# Side-chain replacements in a minibinder for a CAAX protease

The target is a CAAX protease from Micrococcaceae.

Target sequence: MPEGLPHATIPTPDQAVAWLSQHRYDKYLAMASGDHLLALEIYAWNSELSSAILRDLAHVEVAVRNALDAELAPAFPDWATQSAPGWLNLENGTQRVRLRQQRLNNDGLKLLRSAQRDIGTSATHGMVIARLSFGFWQFLITPRARESTLWTPYLHKAFPRGTARADVAKYLDSAVSLRNRLAHLEPVASASTSVTRRLEDMNFLFKLVSPEVYEWITDNSDVTEIIDRAPVTGLIPTSSTQTP

Starting minibinder: GREEDLQEIRENLAEIEELAALYRETSGDEQDDVLDEIAELAKQILMLAKEAQGYGTDKIDELIFQIKDAFYAKEDASDLLIEFIKAVKEFLAQ

In silico complex, binder last:
Amino acid sequence: MPEGLPHATIPTPDQAVAWLSQHRYDKYLAMASGDHLLALEIYAWNSELSSAILRDLAHVEVAVRNALDAELAPAFPDWATQSAPGWLNLENGTQRVRLRQQRLNNDGLKLLRSAQRDIGTSATHGMVIARLSFGFWQFLITPRARESTLWTPYLHKAFPRGTARADVAKYLDSAVSLRNRLAHLEPVASASTSVTRRLEDMNFLFKLVSPEVYEWITDNSDVTEIIDRAPVTGLIPTSSTQTP
Amino acid sequence: GREEDLQEIRENLAEIEELAALYRETSGDEQDDVLDEIAELAKQILMLAKEAQGYGTDKIDELIFQIKDAFYAKEDASDLLIEFIKAVKEFLAQ
């Protein structure tokens, strides 16, 4: 689009710094080997990629949230409207382990109480569940103490028979870490290969929790196409260099 | 503030150094519990480092990912812990 008003007016380096901050602009400039115009192209591409990944993550988040609640709600009816859910059990262990678990539980309770307060006295279980962040659901699986308190008695049923908590925890850690990076508006593109692995883990998680929905959703995902049209080669290495 | 965040990073790092020594001296479930605790402290360090807006947070993030990957694969994380501690010390030195 030559000479279109928005497309013909390229921000100067000073304007880009004022807009993005020096720290953030420097990241894109480094990816562009010092070329300002290419840095802006990488910025725009990264923004498009970030949006596509966030869309995919939202589907995973909904699937995980509803699958985990479906296993908790029968044993703990209306737990999301309670001041302290009944499933907040502590394992025996050293004082250090127990104190860490208490700190983790307190962080989760802050999120729960904030969601309850925002809705008010008419809060229903479903309304509160829908307001809880992806990190809240991670907190129910990833600490090792959750094996005996939540996984074995309840949460394993949300996943195929034989699925290990550690595998789900790995995939969930990857998905939440990716979401946290995007929520802080950090560039997804980096010299690191872990972004590809985190995307793969996110997809494995989705497949474990909702395989038929996963097949339908991934057919419509834009992420691979956007990665393939990166302005500079090597910004996001592919997870596989070979066809299956 | 920033200075309080940096001090909390130092305190968490000192705790990780003690736990890393314990990690090398333990095995089985105890070793797994120690690494689980290290991973959570490391995540707090990353959060604080990002709030302090220093350079090198991508390297810290990558090392945390690799440590958790080794943890879930039941692989030895000793060298990764050394690299993580080094990366945080470099962050604090800037």
């Amino acid at each position: 689009m030559p000479e279109g008003l928005p497309h013909a007016t390229i921000p100067t380096p000073d304007q880009a710094v004022a807009w993005l901050s020096q720290h953030r602009y420097d990241k894109y400039l480094a990816m562009a080997s010092g070329d300002h115009l290419l840095a802006l192209e990488i910025y725009a591409w990264n923004s498009e990629l970030s949006s596509a990944i966030l869309r995919d993550l939202a589907h995973v988040e909904v699937a995980v949230r509803n699958a985990l609640d479906a296993e908790l709600a029968p044993a703990f009816p209306d737990w999301a409207t309670q001041s302290a859910p009944g499933w907040l059990n502590l394992e025996n262990g050293t004082q250090r382990v127990r104190l860490r678990q208490q700190r983790l539980n307190n962080d989760g309770l802050k999120l729960l109480r904030s969601a309850q307060r925002d809705i008010g006295t008419s809060a229903t279980h479903g309304m509160v569940i829908a307001r809880l962040s992806f990190g809240f659901w991670q907190f129910l699986i990833t600490p090792r103490a959750r094996e005996s308190t939540l996984w074995t008695p309840y949460l394993h049923k949300a996943f195929p028979r034989g699925t290990a908590r550690a595998d789900v925890a790995k995939y969930l850690d990857s998905a939440v870490s990716l979401r946290n990076r995007l929520a802080h508006l950090e560039p997804v593109a980096s010299a690191s290969t872990s972004v590809t692995r985190r995307l793969e883990d996110m997809n494995f998680l989705f497949k474990l929790v909702s395989p038929e929905v996963y097949e339908w959703i991934t057919d419509n995902s834009d992420v691979t196409e956007i990665i393939d049209r990166a302005p500079v080669t090597g910004l996001i290495p592919t997870s596989s260099t070979q066809t299956p | 503030g920033r200075e309080e965040d940096l001090q909390e990073i130092r305190e968490n790092l000192a705790e990780i150094e003690e736990l890393a020594a314990l990690y090398r001296e333990t095995s089985g479930d105890e070793q797994d519990d120690v690494l689980d605790e290290i991973a959570e402290l490391a995540k707090q360090i990353l959060m604080l480092a990002k709030e302090a807006q220093g350079y090198g947070t991508d390297k810290i993030d990558e090392l945390i990912f690799q440590i958790k990957d080794a943890f879930y694969a039941k692989e030895d994380a000793s060298d990764l812990l050394i690299e993580f501690i080094k990366a945080v010390k470099e962050f604090l030195a800037q």

Every structure and binding outcome here comes from prediction, and none has been measured.

1. How is predicted binding affected by D32L in the starting binder's helix 2? Positively. Aspartate forms a salt bridge with target R144, whereas leucine simply rests against it, and binder K74 no longer sits near that arginine's like charge. An uncharged neighbour may suit R144 better here. This mutant becomes the reference, the best design so far, on which new replacements are made.

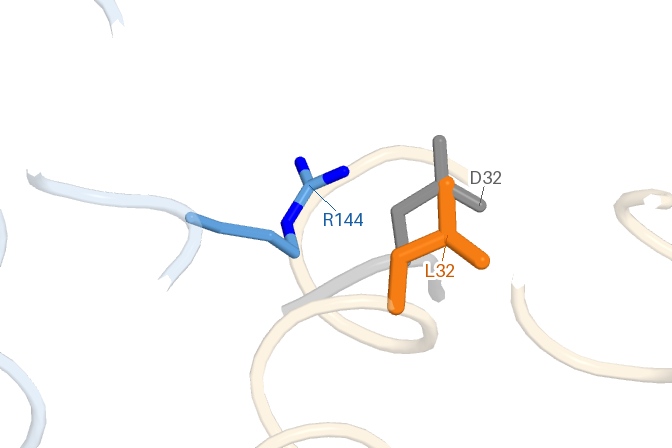
D32L beside target R144, with the old side chain gray, the new one orange and target residues blue. Here and below, any dashes link polar atoms that lie close in one sampled model; the text follows the consensus of the predictions, so the two can differ.

2. If we make E62K in helix 3, do we lose predicted affinity? Yes, it falls. Glutamate lies against target S192 and T193, hydrogen-bonds to S194 and pairs with R198, while lysine only grazes S192. Binder D36 and D58 also lose contacts. A positive charge near target R198 is a plausible cause. The reference stands.

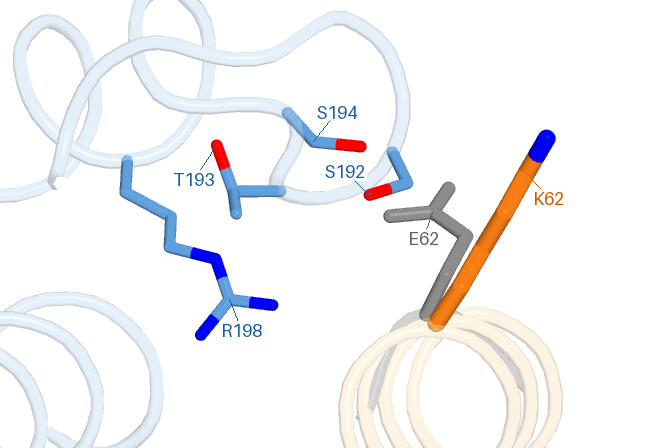
E62K with target S192, T193, S194 and R198.

3. Does the mutant with K43D and E51D, both in helix 2, retain, exceed or fall short of the reference's predicted binding? It exceeds it and becomes the reference. D51 hydrogen-bonds to target H184, which glutamate hardly reached. D43 looks less helpful, bringing a like charge near target D173, which lysine only brushed. Elsewhere, binder E40 gains a salt bridge to target R100, though it also nears D107, and binder M47 settles against target N180. Neither replacement can be credited alone.

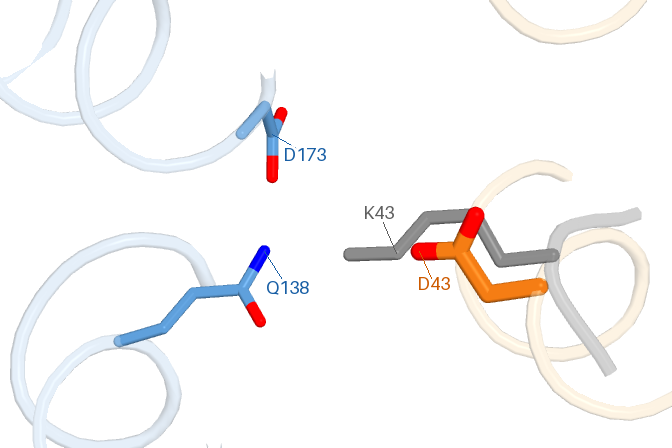
K43D with target Q138 and D173.

4. Is the binder worse than the reference after F65Q and Y72V in helix 3? Yes, it is predicted to bind far worse. F65 lies across target S194, R197 and R198, while Y72 covers target A166, A169 and K170 and hydrogen-bonds to D173. The mutant cannot be placed reliably, so its contacts are unknown. Losing broad aromatic surfaces probably matters, though the share of each is unclear. The reference stands.

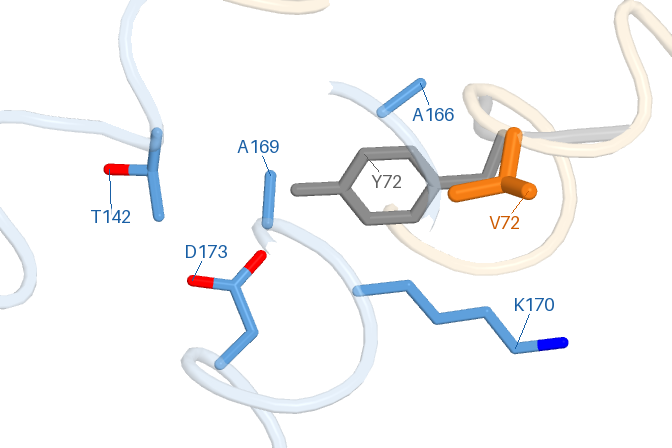
Y72V laid onto the reference pose, with target A166, A169, K170 and D173.

5. How is the computed thermodynamic favourability of binding affected by E40L in helix 2 and Y72R in helix 3? It goes down sharply. L40 gives up salt bridges to target R100 and R103 for a faint touch on L104. R72 pairs with target D173 and still meets K170, but leaves A166 and A169, while binder F71 loses target R144. The new salt bridge apparently cannot cover these losses. Either replacement could be responsible, and neither is kept.

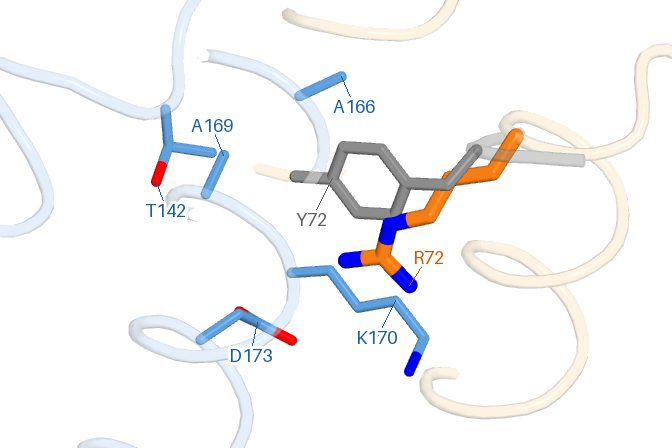
Y72R with target A166, A169, K170 and D173.

6. How is predicted binding affected by L22P in helix 1 and E37D in helix 2? It isn't, really. The shorter acid trades target R96 for R100 as a salt-bridge partner and keeps R103, while binder D33 picks up target R96. Binder E40 and G54 lose contacts, but the arginines seem able to swap partners. Proline can disrupt helices, yet shows no net cost at this position on the interface's fringe. The reference stays.

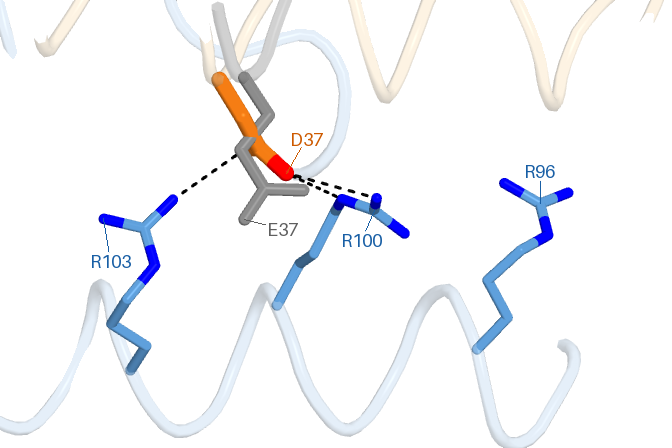
E37D with target R96, R100 and R103.

7. If we make D61K in helix 3, do we lose affinity? Yes, predicted affinity falls steeply. Aspartate bridges target R181 and R198. Lysine pairs with target E186 instead, but puts a positive charge beside R181, and binder M47 and K50 lose packing around target H184. The arginines probably need an acid here, and the reference keeps it.

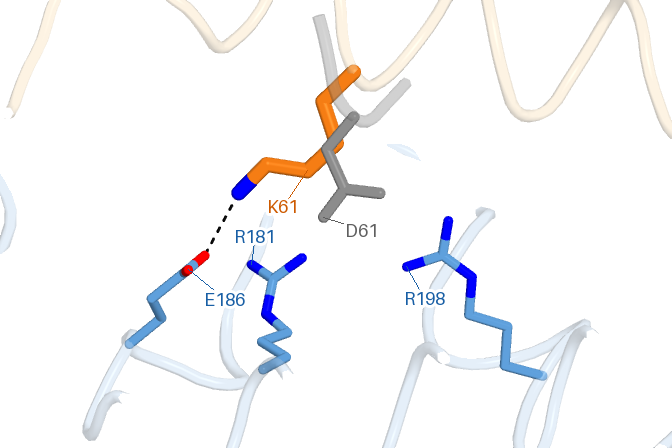
D61K with target R181, E186 and R198.

8. Does E62Q in helix 3 retain, exceed or fall short of the reference's modelled binding? It retains it. Hydrogen bonds to target S192 and S194 disappear, although binder D58 takes over the bond to S192. Set beside E62K, this suggests that adding positive charge costs more than losing the acid. The reference is unchanged.

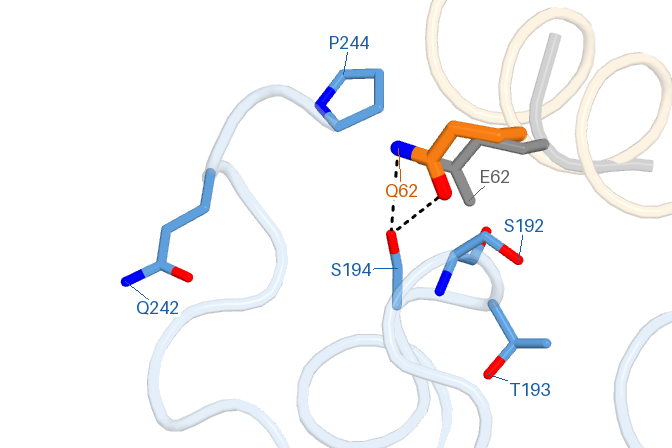
E62Q with target S192, T193 and S194.

9. Is the binder worse than the reference after D69Q in helix 3? No, it is expected to bind about the same. A salt bridge to target R197 gives way to packing against K170, which may compensate. D69 stays.

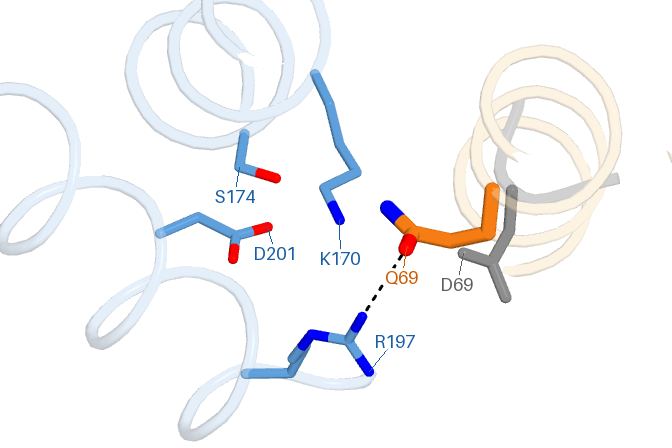
D69Q with target K170, S174, R197 and D201.

10. How is the computed favourability of binding affected by G54Y, in the loop between helices 2 and 3? It is essentially unaffected. Glycine's backbone hydrogen bond to target R24 is lost, while tyrosine leans on S21 and hydrogen-bonds to it. The exchange appears even, and G54 stays.

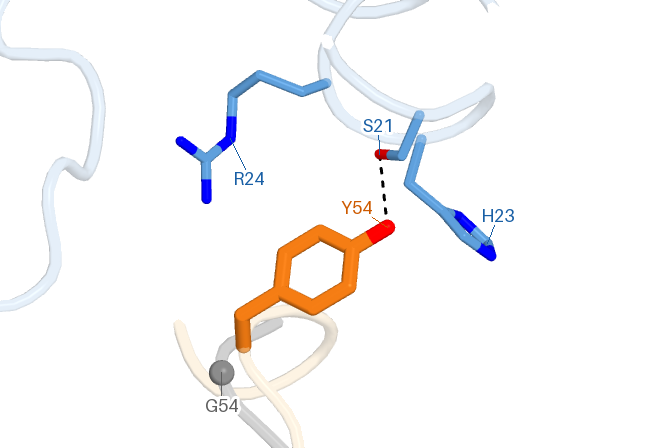
G54Y with target S21, H23 and R24.

11. How is predicted binding affected by D29P in helix 2? Hardly at all. Proline gives up the salt bridge to target R144, while binder E62 gains packing against target S192. Other binder acids near R144 may make this bridge dispensable, and proline is often tolerated near a helix's start. The reference stands.

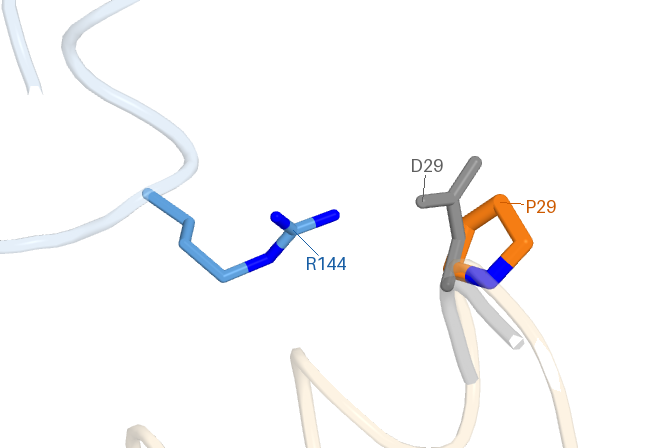
D29P with target R144.

12. If we make K50Y in helix 2, do we lose predicted affinity? No, we gain it. Lysine lies against target H184 and E186, forming a salt bridge with the latter. Tyrosine keeps that packing and extends it to R181. Binder Q53 and Y55 also engage target H23 and D26 respectively, though binder M47 and G54 lose contacts. Broader packing plausibly outweighs the lost charge pair. This mutant becomes the reference.

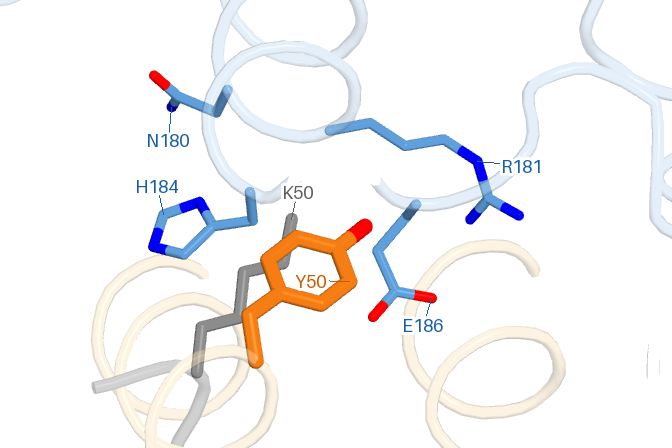
K50Y with target N180, R181, H184 and E186.

13. With M47D in helix 2 and F65Y in helix 3, does the binder retain, exceed or fall short of the reference's predicted binding? It retains it. D47 loses methionine's contact with target N180 and only skims H184. Y65 preserves the packing against target S194, R197 and R198 and adds a hydrogen bond to R197, so either aromatic ring seems to fit. Neither replacement is carried forward.

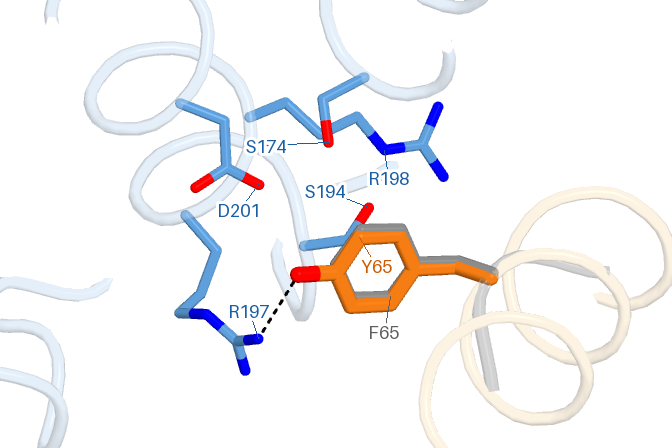
F65Y with target S194, R197 and R198.

14. Is the binder worse than the reference after the loop replacements Q53D and G54Y? No, its modelled binding is about the same. D53 stays against target H23, adding a hydrogen bond to it and a salt bridge to R24. Position 54 hardly reaches H23 before or after. The contacts do not explain the lack of gain. The reference stays.

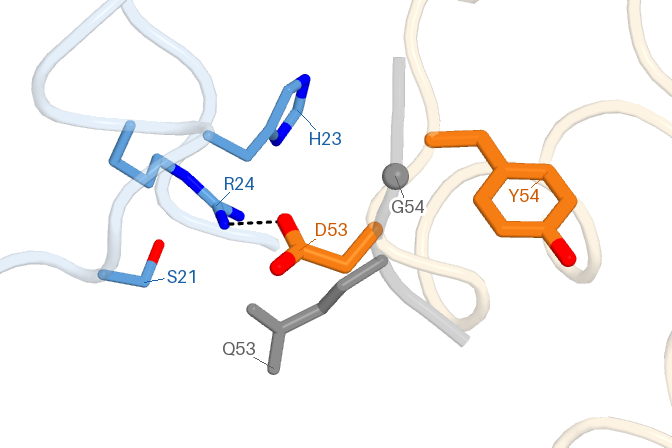
Q53D and G54Y with target S21, H23 and R24.

15. How is the computed favourability of binding affected by M47Q in helix 2 and Y55T in the loop? It is about unchanged. Q47 still meets target N180 and adds a hydrogen bond to H184. T55 keeps target H23 but loses D26, and binder Q53 slips off H23. These changes may be minor or may cancel. Neither replacement is kept.

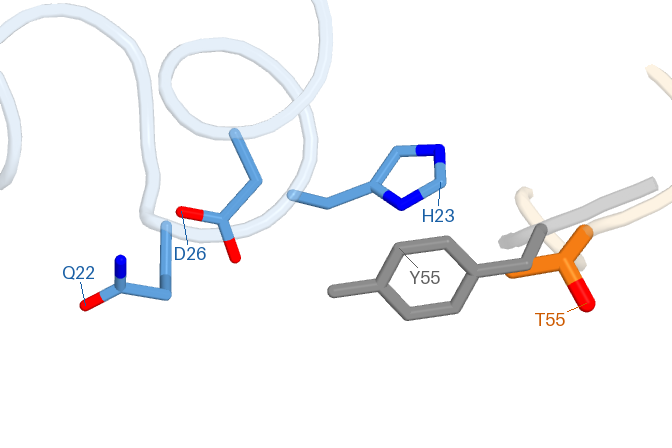
Y55T with target Q22, H23 and D26.

16. How is predicted binding affected by L32Q in helix 2 and D58S in helix 3? It isn't, really. Glutamine rests against target R144 as leucine does, suggesting that position 32 need not be hydrophobic. S58 exchanges salt bridges to target K27 and R181 and a hydrogen bond to S190 for a hydrogen bond to R181. Relieved repulsion from target E186, which now bonds to binder T57, may offset this. The reference stands.

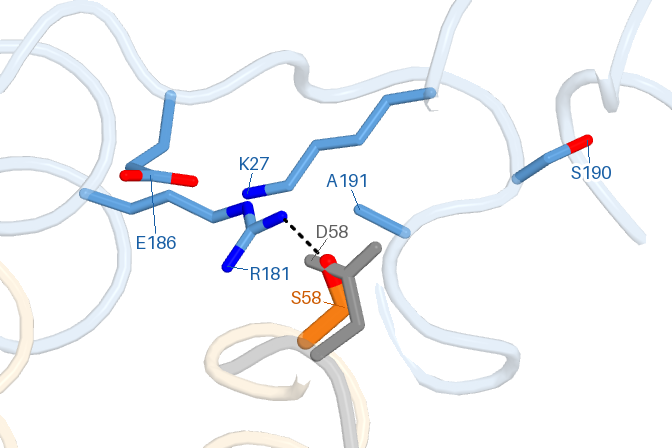
D58S with target K27, R181, E186 and S190.

17. If we make D51Y in helix 2, do we lose affinity? No, predicted affinity is kept. Packing against target H184 takes the place of the hydrogen bond to it, while binder M47 and D58 gain packing against target H184 and S190 respectively. The histidine seems to accept either kind of contact. D51 stays.

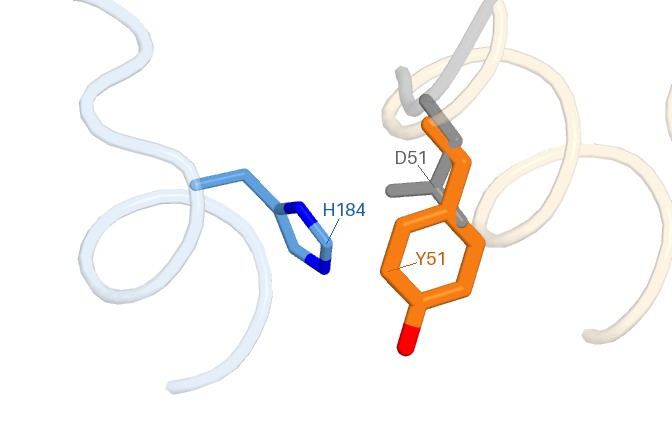
D51Y with target H184.

18. With E15D in helix 1 and G54Q in the loop, does the binder retain, exceed or fall short of the reference's predicted binding? It retains it. Neither acid at 15 makes lasting contact, and position 54 only brushes target H23 either way, which probably explains the indifference. Binder D33 and D36 gain contacts with target V97 and R100, while binder Y72 loses its bond to the backbone of target A169. Neither replacement is kept.

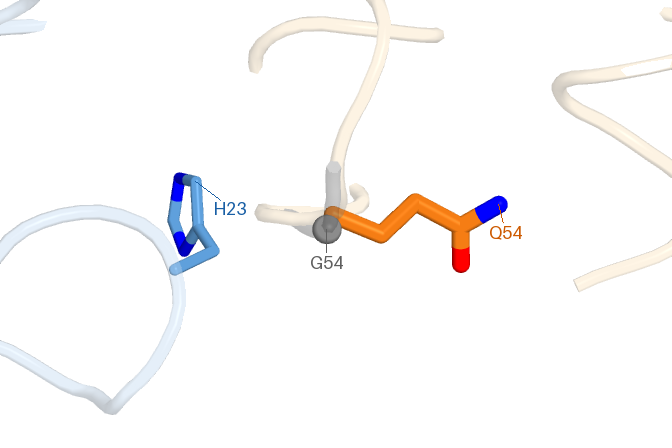
G54Q with target H23.

The best design of the series is mutant 12, which carries D32L, K43D, K50Y and E51D. Its interface is confidently modelled, and it is predicted to bind far better than the start.

Its sequence: GREEDLQEIRENLAEIEELAALYRETSGDEQLDVLDEIAELADQILMLAYDAQGYGTDKIDELIFQIKDAFYAKEDASDLLIEFIKAVKEFLAQ

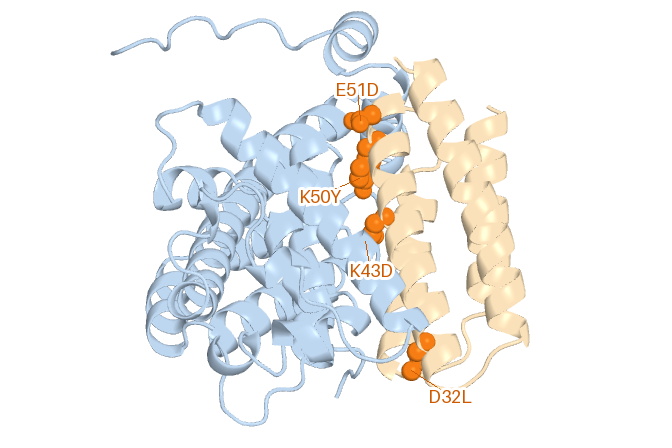
The final complex, with the target pale blue, the binder pale orange and side chains that differ from the start as orange spheres.

Against this arginine-rich surface, the predictions favor acids and aromatic rings on binder helices 2 and 3. The clearest preferences are an acid at 61 for target R181 and R198, tyrosine at 50 against target R181, H184 and E186, and an uncharged side chain at 32 beside target R144.

Evidence from paired replacements is less direct. It favors an aromatic ring at 65 over target S194, R197 and R198, tyrosine at 72 along target A166 to D173, and possibly an acid at 40 near target R100. Aspartates at 43 and 51 help as a pair, although tyrosine serves about as well at 51.

Binder positions 29, 47, 53 to 55, 58 and 69 tolerate the replacements tried, and an extra salt bridge does not guarantee a predicted gain. The changes to avoid are positive charge at 61 or 62 and removal of the rings at 65 and 72 together.